The starting design was a 116-residue nanobody (VHH) against a plasmid maintenance system killer protein from Bacteroidales. All structures and binding outcomes described here were computed, and none was measured.

Target sequence: MNVEFERKYLAELYAKGKTDDKKHRFQPQIINGYLKCVKALLNASKMEELSQYRSLNYEKLIGGKKGLSSLRINDQYRLEFREITNANNQTTVEICSLVDITNHYK

Starting nanobody: QLQLVESGGGLVQAGGSLRLSCTASGSRDIMGWFRQGPGKEREFVAYISSDERVIYYADSVKGRFTISRDNAKNTLYLQMNSLKSEDTAVYYCAAFEGGRADSDVWGKGTRVTVSS

A model of the two together, with the target as the first chain:
Amino acid sequence: MNVEFERKYLAELYAKGKTDDKKHRFQPQIINGYLKCVKALLNASKMEELSQYRSLNYEKLIGGKKGLSSLRINDQYRLEFREITNANNQTTVEICSLVDITNHYK
Amino acid sequence: QLQLVESGGGLVQAGGSLRLSCTASGSRDIMGWFRQGPGKEREFVAYISSDERVIYYADSVKGRFTISRDNAKNTLYLQMNSLKSEDTAVYYCAAFEGGRADSDVWGKGTRVTVSS
């Protein structure tokens, strides 16, 4: 799939491995986990293939975060993103739009 | 050693268009454009990945600028449309090893002046 970024810090982490955003200073292992998630999204031809990466725990979120999907970075953090369908085929995800790296809560 | 050479800068009237080029002596995972206006800090403009599947624009240029690359020619482009006086800056080509800190390489820059 193609990847877009909804936040500047996500794009900086992907390109430079660091960000100038003081509110999103993550330790190197979190950054590496984020990059692994982005690579998995880029390599997948369809969302179902993400289930092959069990450590990533691909999920569609519910409740207050309905409409987002997530991949696991570690026990504490996940990458939240939107699945955007092709304008010509609204059932086929074409773009993963990255939203935020968030704490994983019970 | 990677070298980056920008070209295509110049004087253009507001509302006009300009296309910047950057020729690279080699290939990198991520290439992008930055700019520095008079009396301002250098700011991000756009990134593009080698397979063109990752593209990101600064909000101030989204919808007006288009980044592209030609990997066969090791050349990065920036098509700038609907130019504004605020776009006046020295534009820098940059290259990165994606996700790797301190991997940045920079060109010398090309000047763009947008007159009212």

Residues are numbered sequentially along each chain, not by an antibody scheme. The nanobody sat against the target's N-terminal strand and the helix that follows. Binder Ile30, Tyr47 and Phe96 gathered around target Ala15, while Val54 lay against target Phe5, Tyr14 and Leu42. Binder Tyr56 covered target Phe5, Lys8 and Ala11, and Arg53 reached target Asn2 and Leu42. In the binder's CDR3 loop, Gly99 made backbone hydrogen bonds with target Tyr14 and Ala15, and Asp102 formed a salt bridge with target Lys18.

## Variant 1: Tyr56→Leu/Asp102→Arg

Of the starting design and the Tyr56→Leu/Asp102→Arg variant, the better predicted binder was the starting design. Leucine removed the ring that had covered target Phe5, Lys8 and Ala11, and arginine put a positive charge where target Lys18 had found a negative partner. Either could have hurt, but the variant could not be placed reliably on the target.

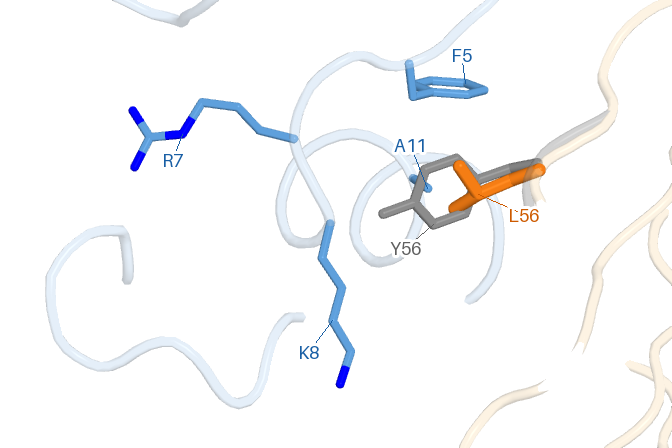
Tyr56→Leu, with the old side chain in gray, the new one in orange, and target Phe5, Arg7, Lys8 and Ala11 in blue. Throughout, dashed lines are the polar contacts of just the one model drawn; the text follows the consensus of the predictions, so the two can differ.

## Variant 2: Tyr47→Pro/Tyr56→Met

Tyr47→Pro/Tyr56→Met seemed to diminish predicted affinity. The binder gave up the rings that had rested on target Ala15 and on target Phe5, Lys8 and Ala11, and no dependable binding geometry emerged. Proline, which lacks a backbone amide hydrogen, may also have disturbed the nanobody's strand.

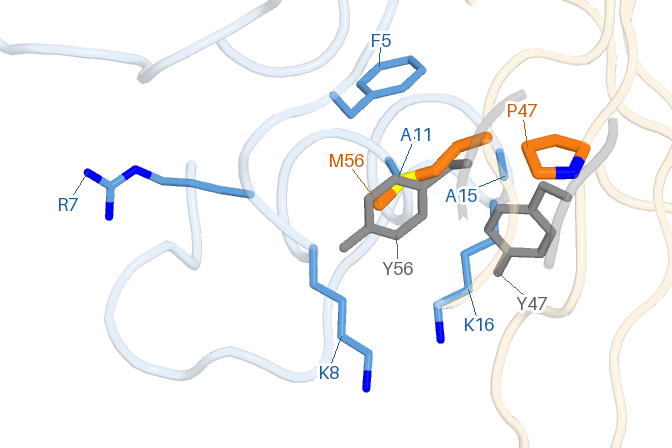
Tyr47→Pro/Tyr56→Met with target Phe5, Arg7, Lys8, Ala11, Ala15 and Lys16.

## Variant 3: Ser49→Phe/Ile55→Met

The computed consequence of Ser49→Phe/Ile55→Met was roughly preserved binding, and the starting design was retained. Ser49 had only grazed target Tyr14, whereas phenylalanine pressed against Tyr14 and Leu42. Ile55 had lacked a steady partner, whereas methionine reached target Phe5, Ala11, Tyr14 and Ala15. Binder Gly99 meanwhile lost its hydrogen bond to Ala15. Added hydrophobic contact thus brought no clear benefit, perhaps because fitting these side chains carried a cost.

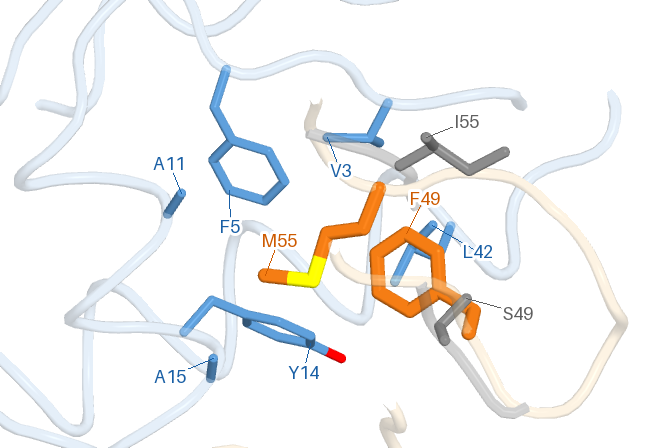
Ser49→Phe/Ile55→Met with target Val3, Phe5, Ala11, Tyr14, Ala15 and Leu42.

## Variant 4: Gly99→Asp

For Gly99→Asp, the model indicated impaired binding to the target. Glycine had brought its backbone close enough to hydrogen-bond with target Tyr14 and Ala15; with aspartate, the binder's position became uncertain. The end of a helix exposes carbonyl oxygens, so a negatively charged side chain probably suited neither the space nor the electrostatics.

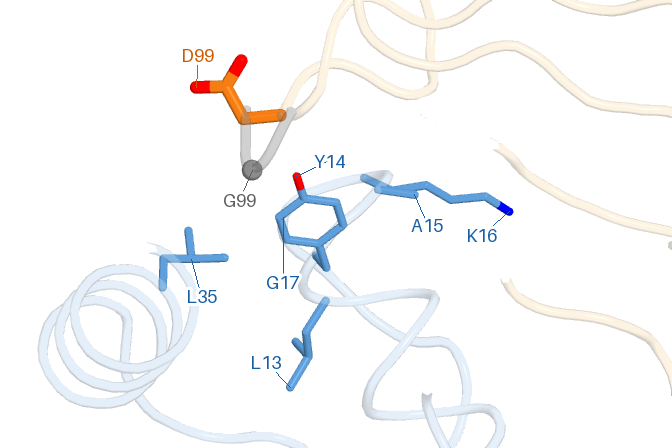
Gly99→Asp with target Leu13, Tyr14, Ala15, Lys16, Gly17 and Leu35.

## Variant 5: Val54→Gly/Gly99→Asn

Between the Val54→Gly/Gly99→Asn variant and the best design so far, still the original, the prediction favored the original. Removing the valine side chain withdrew a nonpolar partner from target Phe5, Tyr14 and Leu42. Asparagine, although neutral, may have crowded the backbone contact with target Tyr14 and Ala15. The modelled complex was too uncertain to support one explanation over the other.

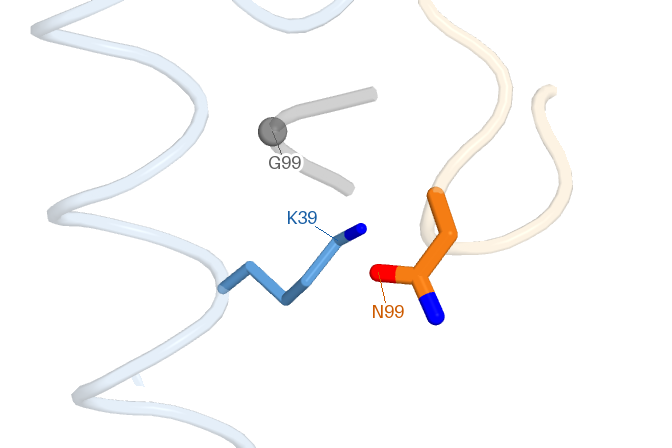
Gly99→Asn with target Lys39, the old binder laid onto the new pose.

## Variant 6: Arg28→Tyr/Ser50→Trp

Arg28→Tyr/Ser50→Trp appeared to lower computed affinity. Neither original residue had touched the target consistently, yet the variant found no convincing placement. The contacts do not explain this, although bulky rings might have reshaped the binding loops.

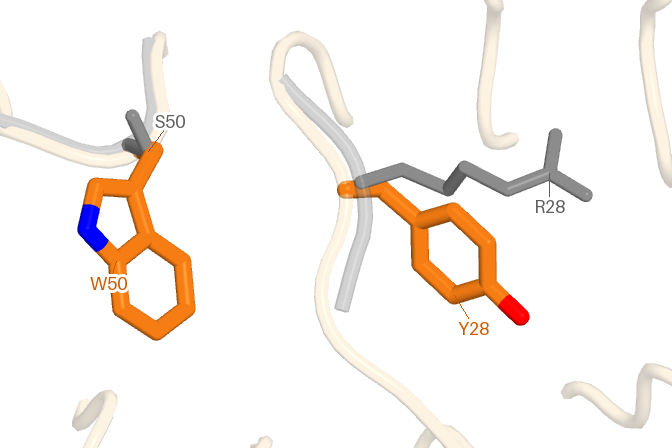
Arg28→Tyr/Ser50→Trp, the old binder laid onto the new pose, with no target residue near enough to draw.

## Variant 7: Ala101→Pro

The predicted consequence of Ala101→Pro was strengthened binding, making this the best design so far. Alanine had only brushed target Lys16 and Gly17, while proline settled against Gly17. Glycine leaves its backbone accessible to a compact ring, and proline also restricts its own loop's motion. Closer packing and a stiffer CDR3 were both plausible reasons for the gain.

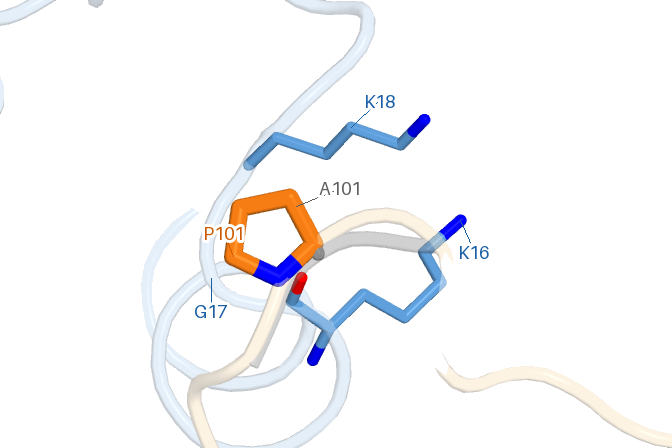
Ala101→Pro with target Lys16, Gly17 and Lys18.

## Variant 8: Val54→Met/Pro101→Leu

Modelling Val54→Met/Pro101→Leu gave poorer binding than the Pro101 design, which was kept. Valine had fitted against target Phe5, Tyr14 and Leu42, and proline against target Gly17. Their longer, more flexible replacements yielded no trustworthy complex, suggesting that at least one site preferred a compact residue.

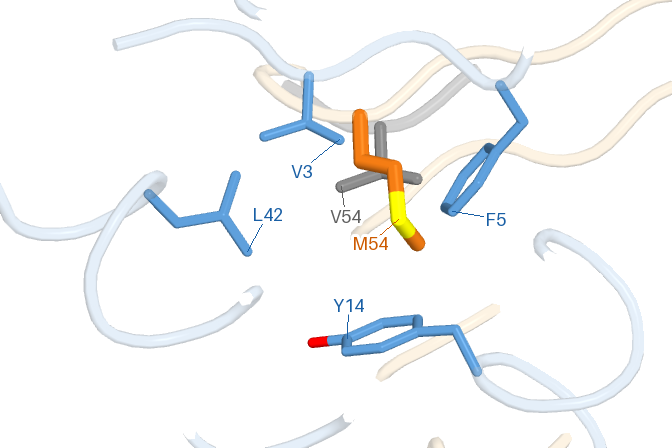
Val54→Met with target Val3, Phe5, Tyr14 and Leu42.

## Variant 9: Phe96→Leu/Glu97→Val

Of the Phe96→Leu/Glu97→Val variant and the best design so far, the latter was by far the better predicted binder. Phe96 had leaned on target Lys16, while Glu97 had scarcely reached target Ala15. An aromatic face suits the hydrocarbon stem of lysine, so losing the ring may have mattered, as may a change in CDR3 shape. The new contacts could not be established.

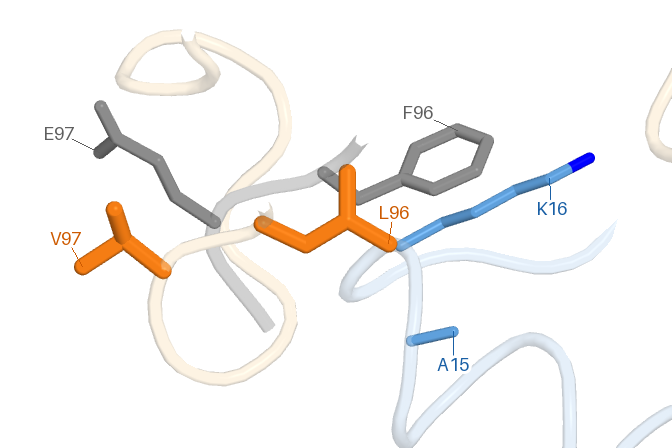
Phe96→Leu/Glu97→Val with target Ala15 and Lys16.

## Variant 10: Arg53→Phe/Asp102→Trp

Arg53→Phe/Asp102→Trp seemed to diminish modelled affinity sharply. Arg53 had lain against target Asn2 and Leu42 and hydrogen-bonded to the backbones of Val3 and Leu42, while Asp102 had paired with target Lys18. Phenylalanine's side chain cannot donate a hydrogen bond, and tryptophan cannot form a salt bridge. Losing polar anchors may explain why no well-defined complex formed.

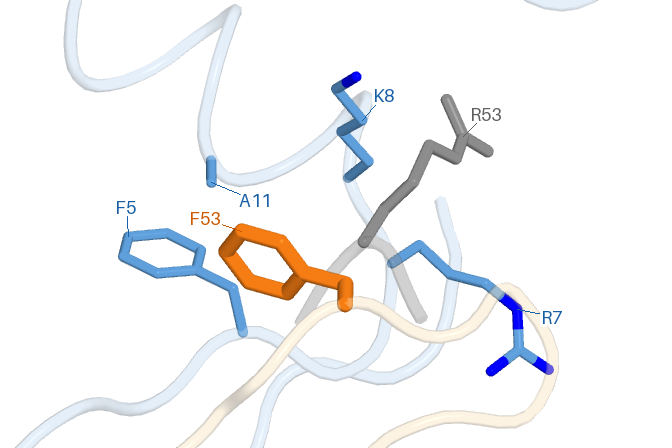
Arg53→Phe with target Phe5, Arg7, Lys8 and Ala11, the old binder laid onto the new pose.

## Variant 11: Arg28→Thr/Ile55→Arg

The expected consequence of Arg28→Thr/Ile55→Arg was stronger binding, and both mutations were carried forward with Pro101. Position 28 had no steady partner before or after, and position 55 gave up a faint contact with target Val3. Elsewhere, binder Phe44 gained contact with target Lys8, and binder Arg53 lost its packing against target Asn2. These shifts offer no clear explanation, so the benefit may have been indirect.

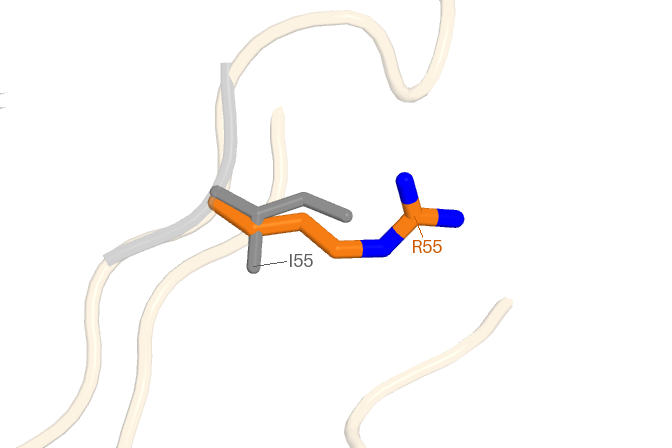
Ile55→Arg, with no target residue close enough to draw.

## Variant 12: Ile30→Ala/Tyr47→Gln

For Ile30→Ala/Tyr47→Gln, the model returned severely impaired binding relative to the best design so far. Ile30 had covered target Tyr14 and Ala15, and Tyr47 target Ala11 and Ala15. Alanines leave a low, nonpolar surface on a helix that larger side chains can cover. A shortened residue and a polar amide probably did this poorly, though the variant's placement was unresolved.

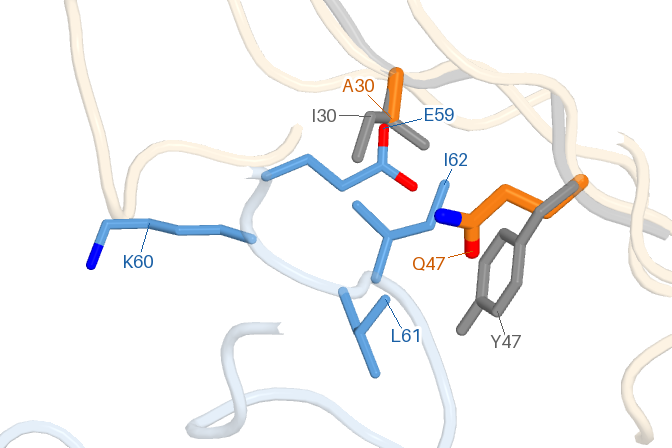
Ile30→Ala/Tyr47→Gln with target Glu59, Lys60, Leu61 and Ile62, the old binder laid onto the new pose.

## Variant 13: Gly98→Val/Arg100→Ile

Between the best design so far and the Gly98→Val/Arg100→Ile variant, the better predicted binder was the variant, and both mutations were kept. Gly98 had skimmed target Tyr14 and Ala15, whereas valine supplied a nonpolar side chain against Tyr14. Ile100, like the arginine before it, touched the target only lightly, but it removed a positive charge near target Lys16. Either change could have helped. Binder Tyr47 also gained a hydrogen bond to the backbone of target Ala11, Arg53 regained target Asn2, and Phe44 left target Lys8.

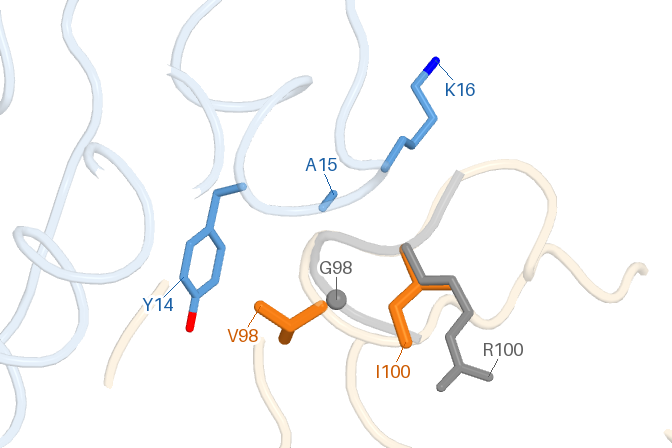
Gly98→Val/Arg100→Ile with target Tyr14, Ala15 and Lys16.

## Variant 14: Ile30→Val/Val54→Tyr

Ile30→Val/Val54→Tyr appeared to reduce predicted affinity greatly. The shorter Val30 kept target Tyr14 but no longer reached Ala15. The larger Tyr54 kept target Phe5 and Tyr14 but lost Leu42, and binder Gly99 lost its hydrogen bond to Ala15. Too little volume at one site, too much at the other, or both probably spoiled the fit.

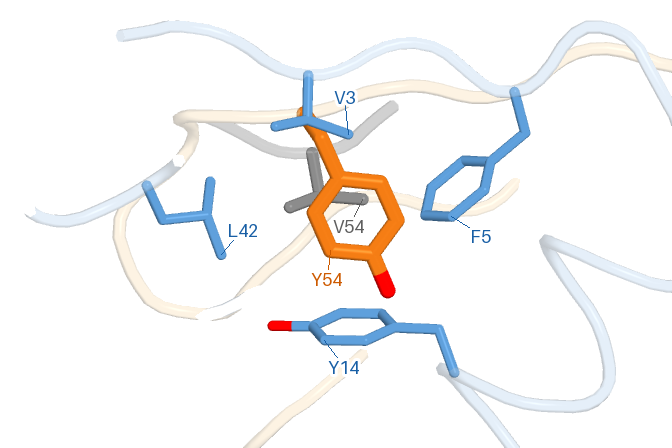
Val54→Tyr with target Val3, Phe5, Tyr14 and Leu42.

## Variant 15: Asp29→Glu/Glu52→Arg

The computed consequence of Asp29→Glu/Glu52→Arg was strengthened binding, and the variant became the best design so far. Neither position held a steady target contact before or after, so the effect was presumably indirect. Binder Arg55 gained a backbone hydrogen bond with Val3 in the target's strand, Phe44 met target Glu12, and Phe96 reached target Ala15. Binder Gly99 lost its bond to Ala15, suggesting that this particular bond was dispensable.

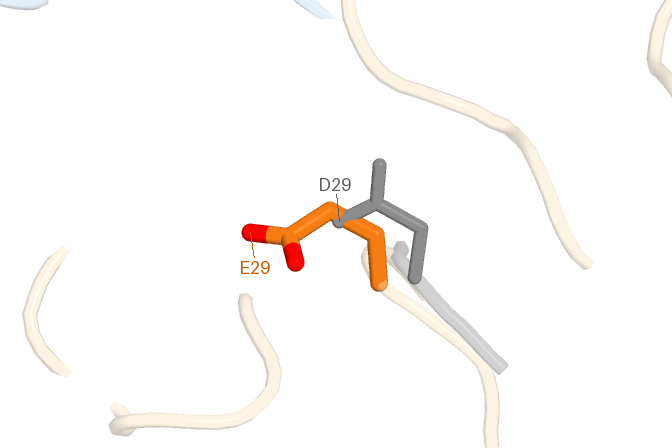
Asp29→Glu, with no target residue near enough to be shown.

## Variant 16: Tyr56→Asp/Val98→Ile

The model's verdict on Tyr56→Asp/Val98→Ile was impaired binding, and neither mutation was kept. Ile98 met target Tyr14 as valine had. Asp56 retained target Phe5 and Ala11 but lost Lys8, despite their opposite charges. Binder Phe44 and Phe96 also lost target Glu12 and Ala15, respectively. A carboxylate against a nonpolar patch seemed the likelier cause, although the mutations were not tested separately.

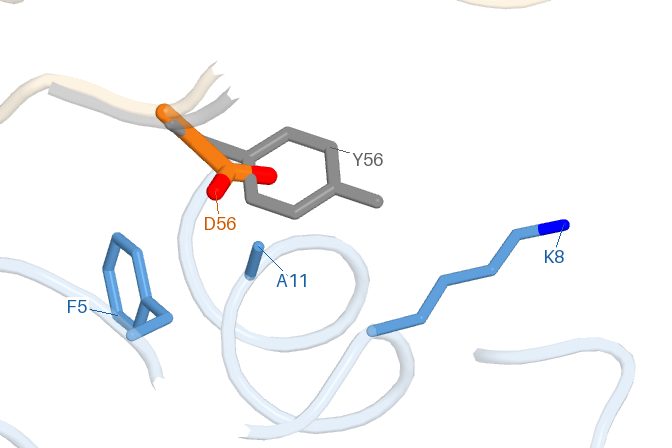
Tyr56→Asp with target Phe5, Lys8 and Ala11.

## The resulting design and what the target favored

The overall best was variant 15, carrying Arg28→Thr/Asp29→Glu/Glu52→Arg/Ile55→Arg/Gly98→Val/Arg100→Ile/Ala101→Pro. It was predicted to bind far better than the starting design, with a confidently modelled interface.

Final nanobody: QLQLVESGGGLVQAGGSLRLSCTASGSTEIMGWFRQGPGKEREFVAYISSDRRVRYYADSVKGRFTISRDNAKNTLYLQMNSLKSEDTAVYYCAAFEVGIPDSDVWGKGTRVTVSS

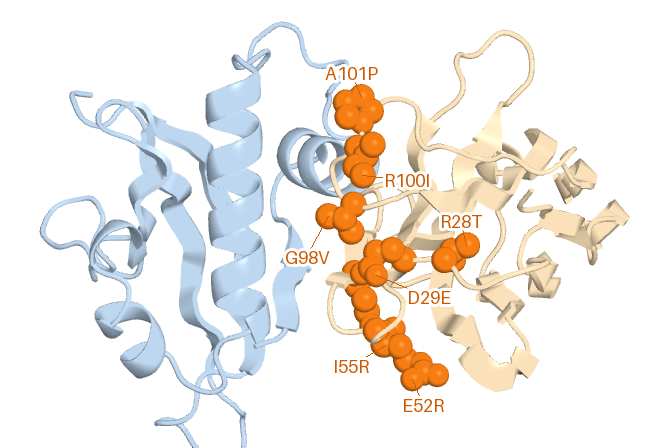
The whole final complex, with the target in pale blue, the binder in pale orange, and side chains that differ from the start as orange spheres.

The predictions favored closely fitted nonpolar cover for target Phe5, Ala11, Tyr14, Ala15 and Leu42. On the binder, that meant isoleucine at 30, compact valines at 54 and 98, and aromatic rings at 47, 56 and 96. Around the end of the target helix, they favored binder Gly99 for its backbone bond to target Tyr14, Pro101 against target Gly17, and an acidic residue at 102 opposite target Lys18. Along the target strand, binder Arg53 and Arg55 bonded to Val3 through their backbones, with Arg53 also holding target Leu42.

Only the preferences at binder positions 99 and 101 were isolated by single mutations; the others were inferred from pairs. Within that limit, the predictions argued against putting aspartate or asparagine at 99, shrinking Ile30, resizing Val54, removing the interface's aromatic rings, or giving up the polar anchors at Arg53 and Asp102.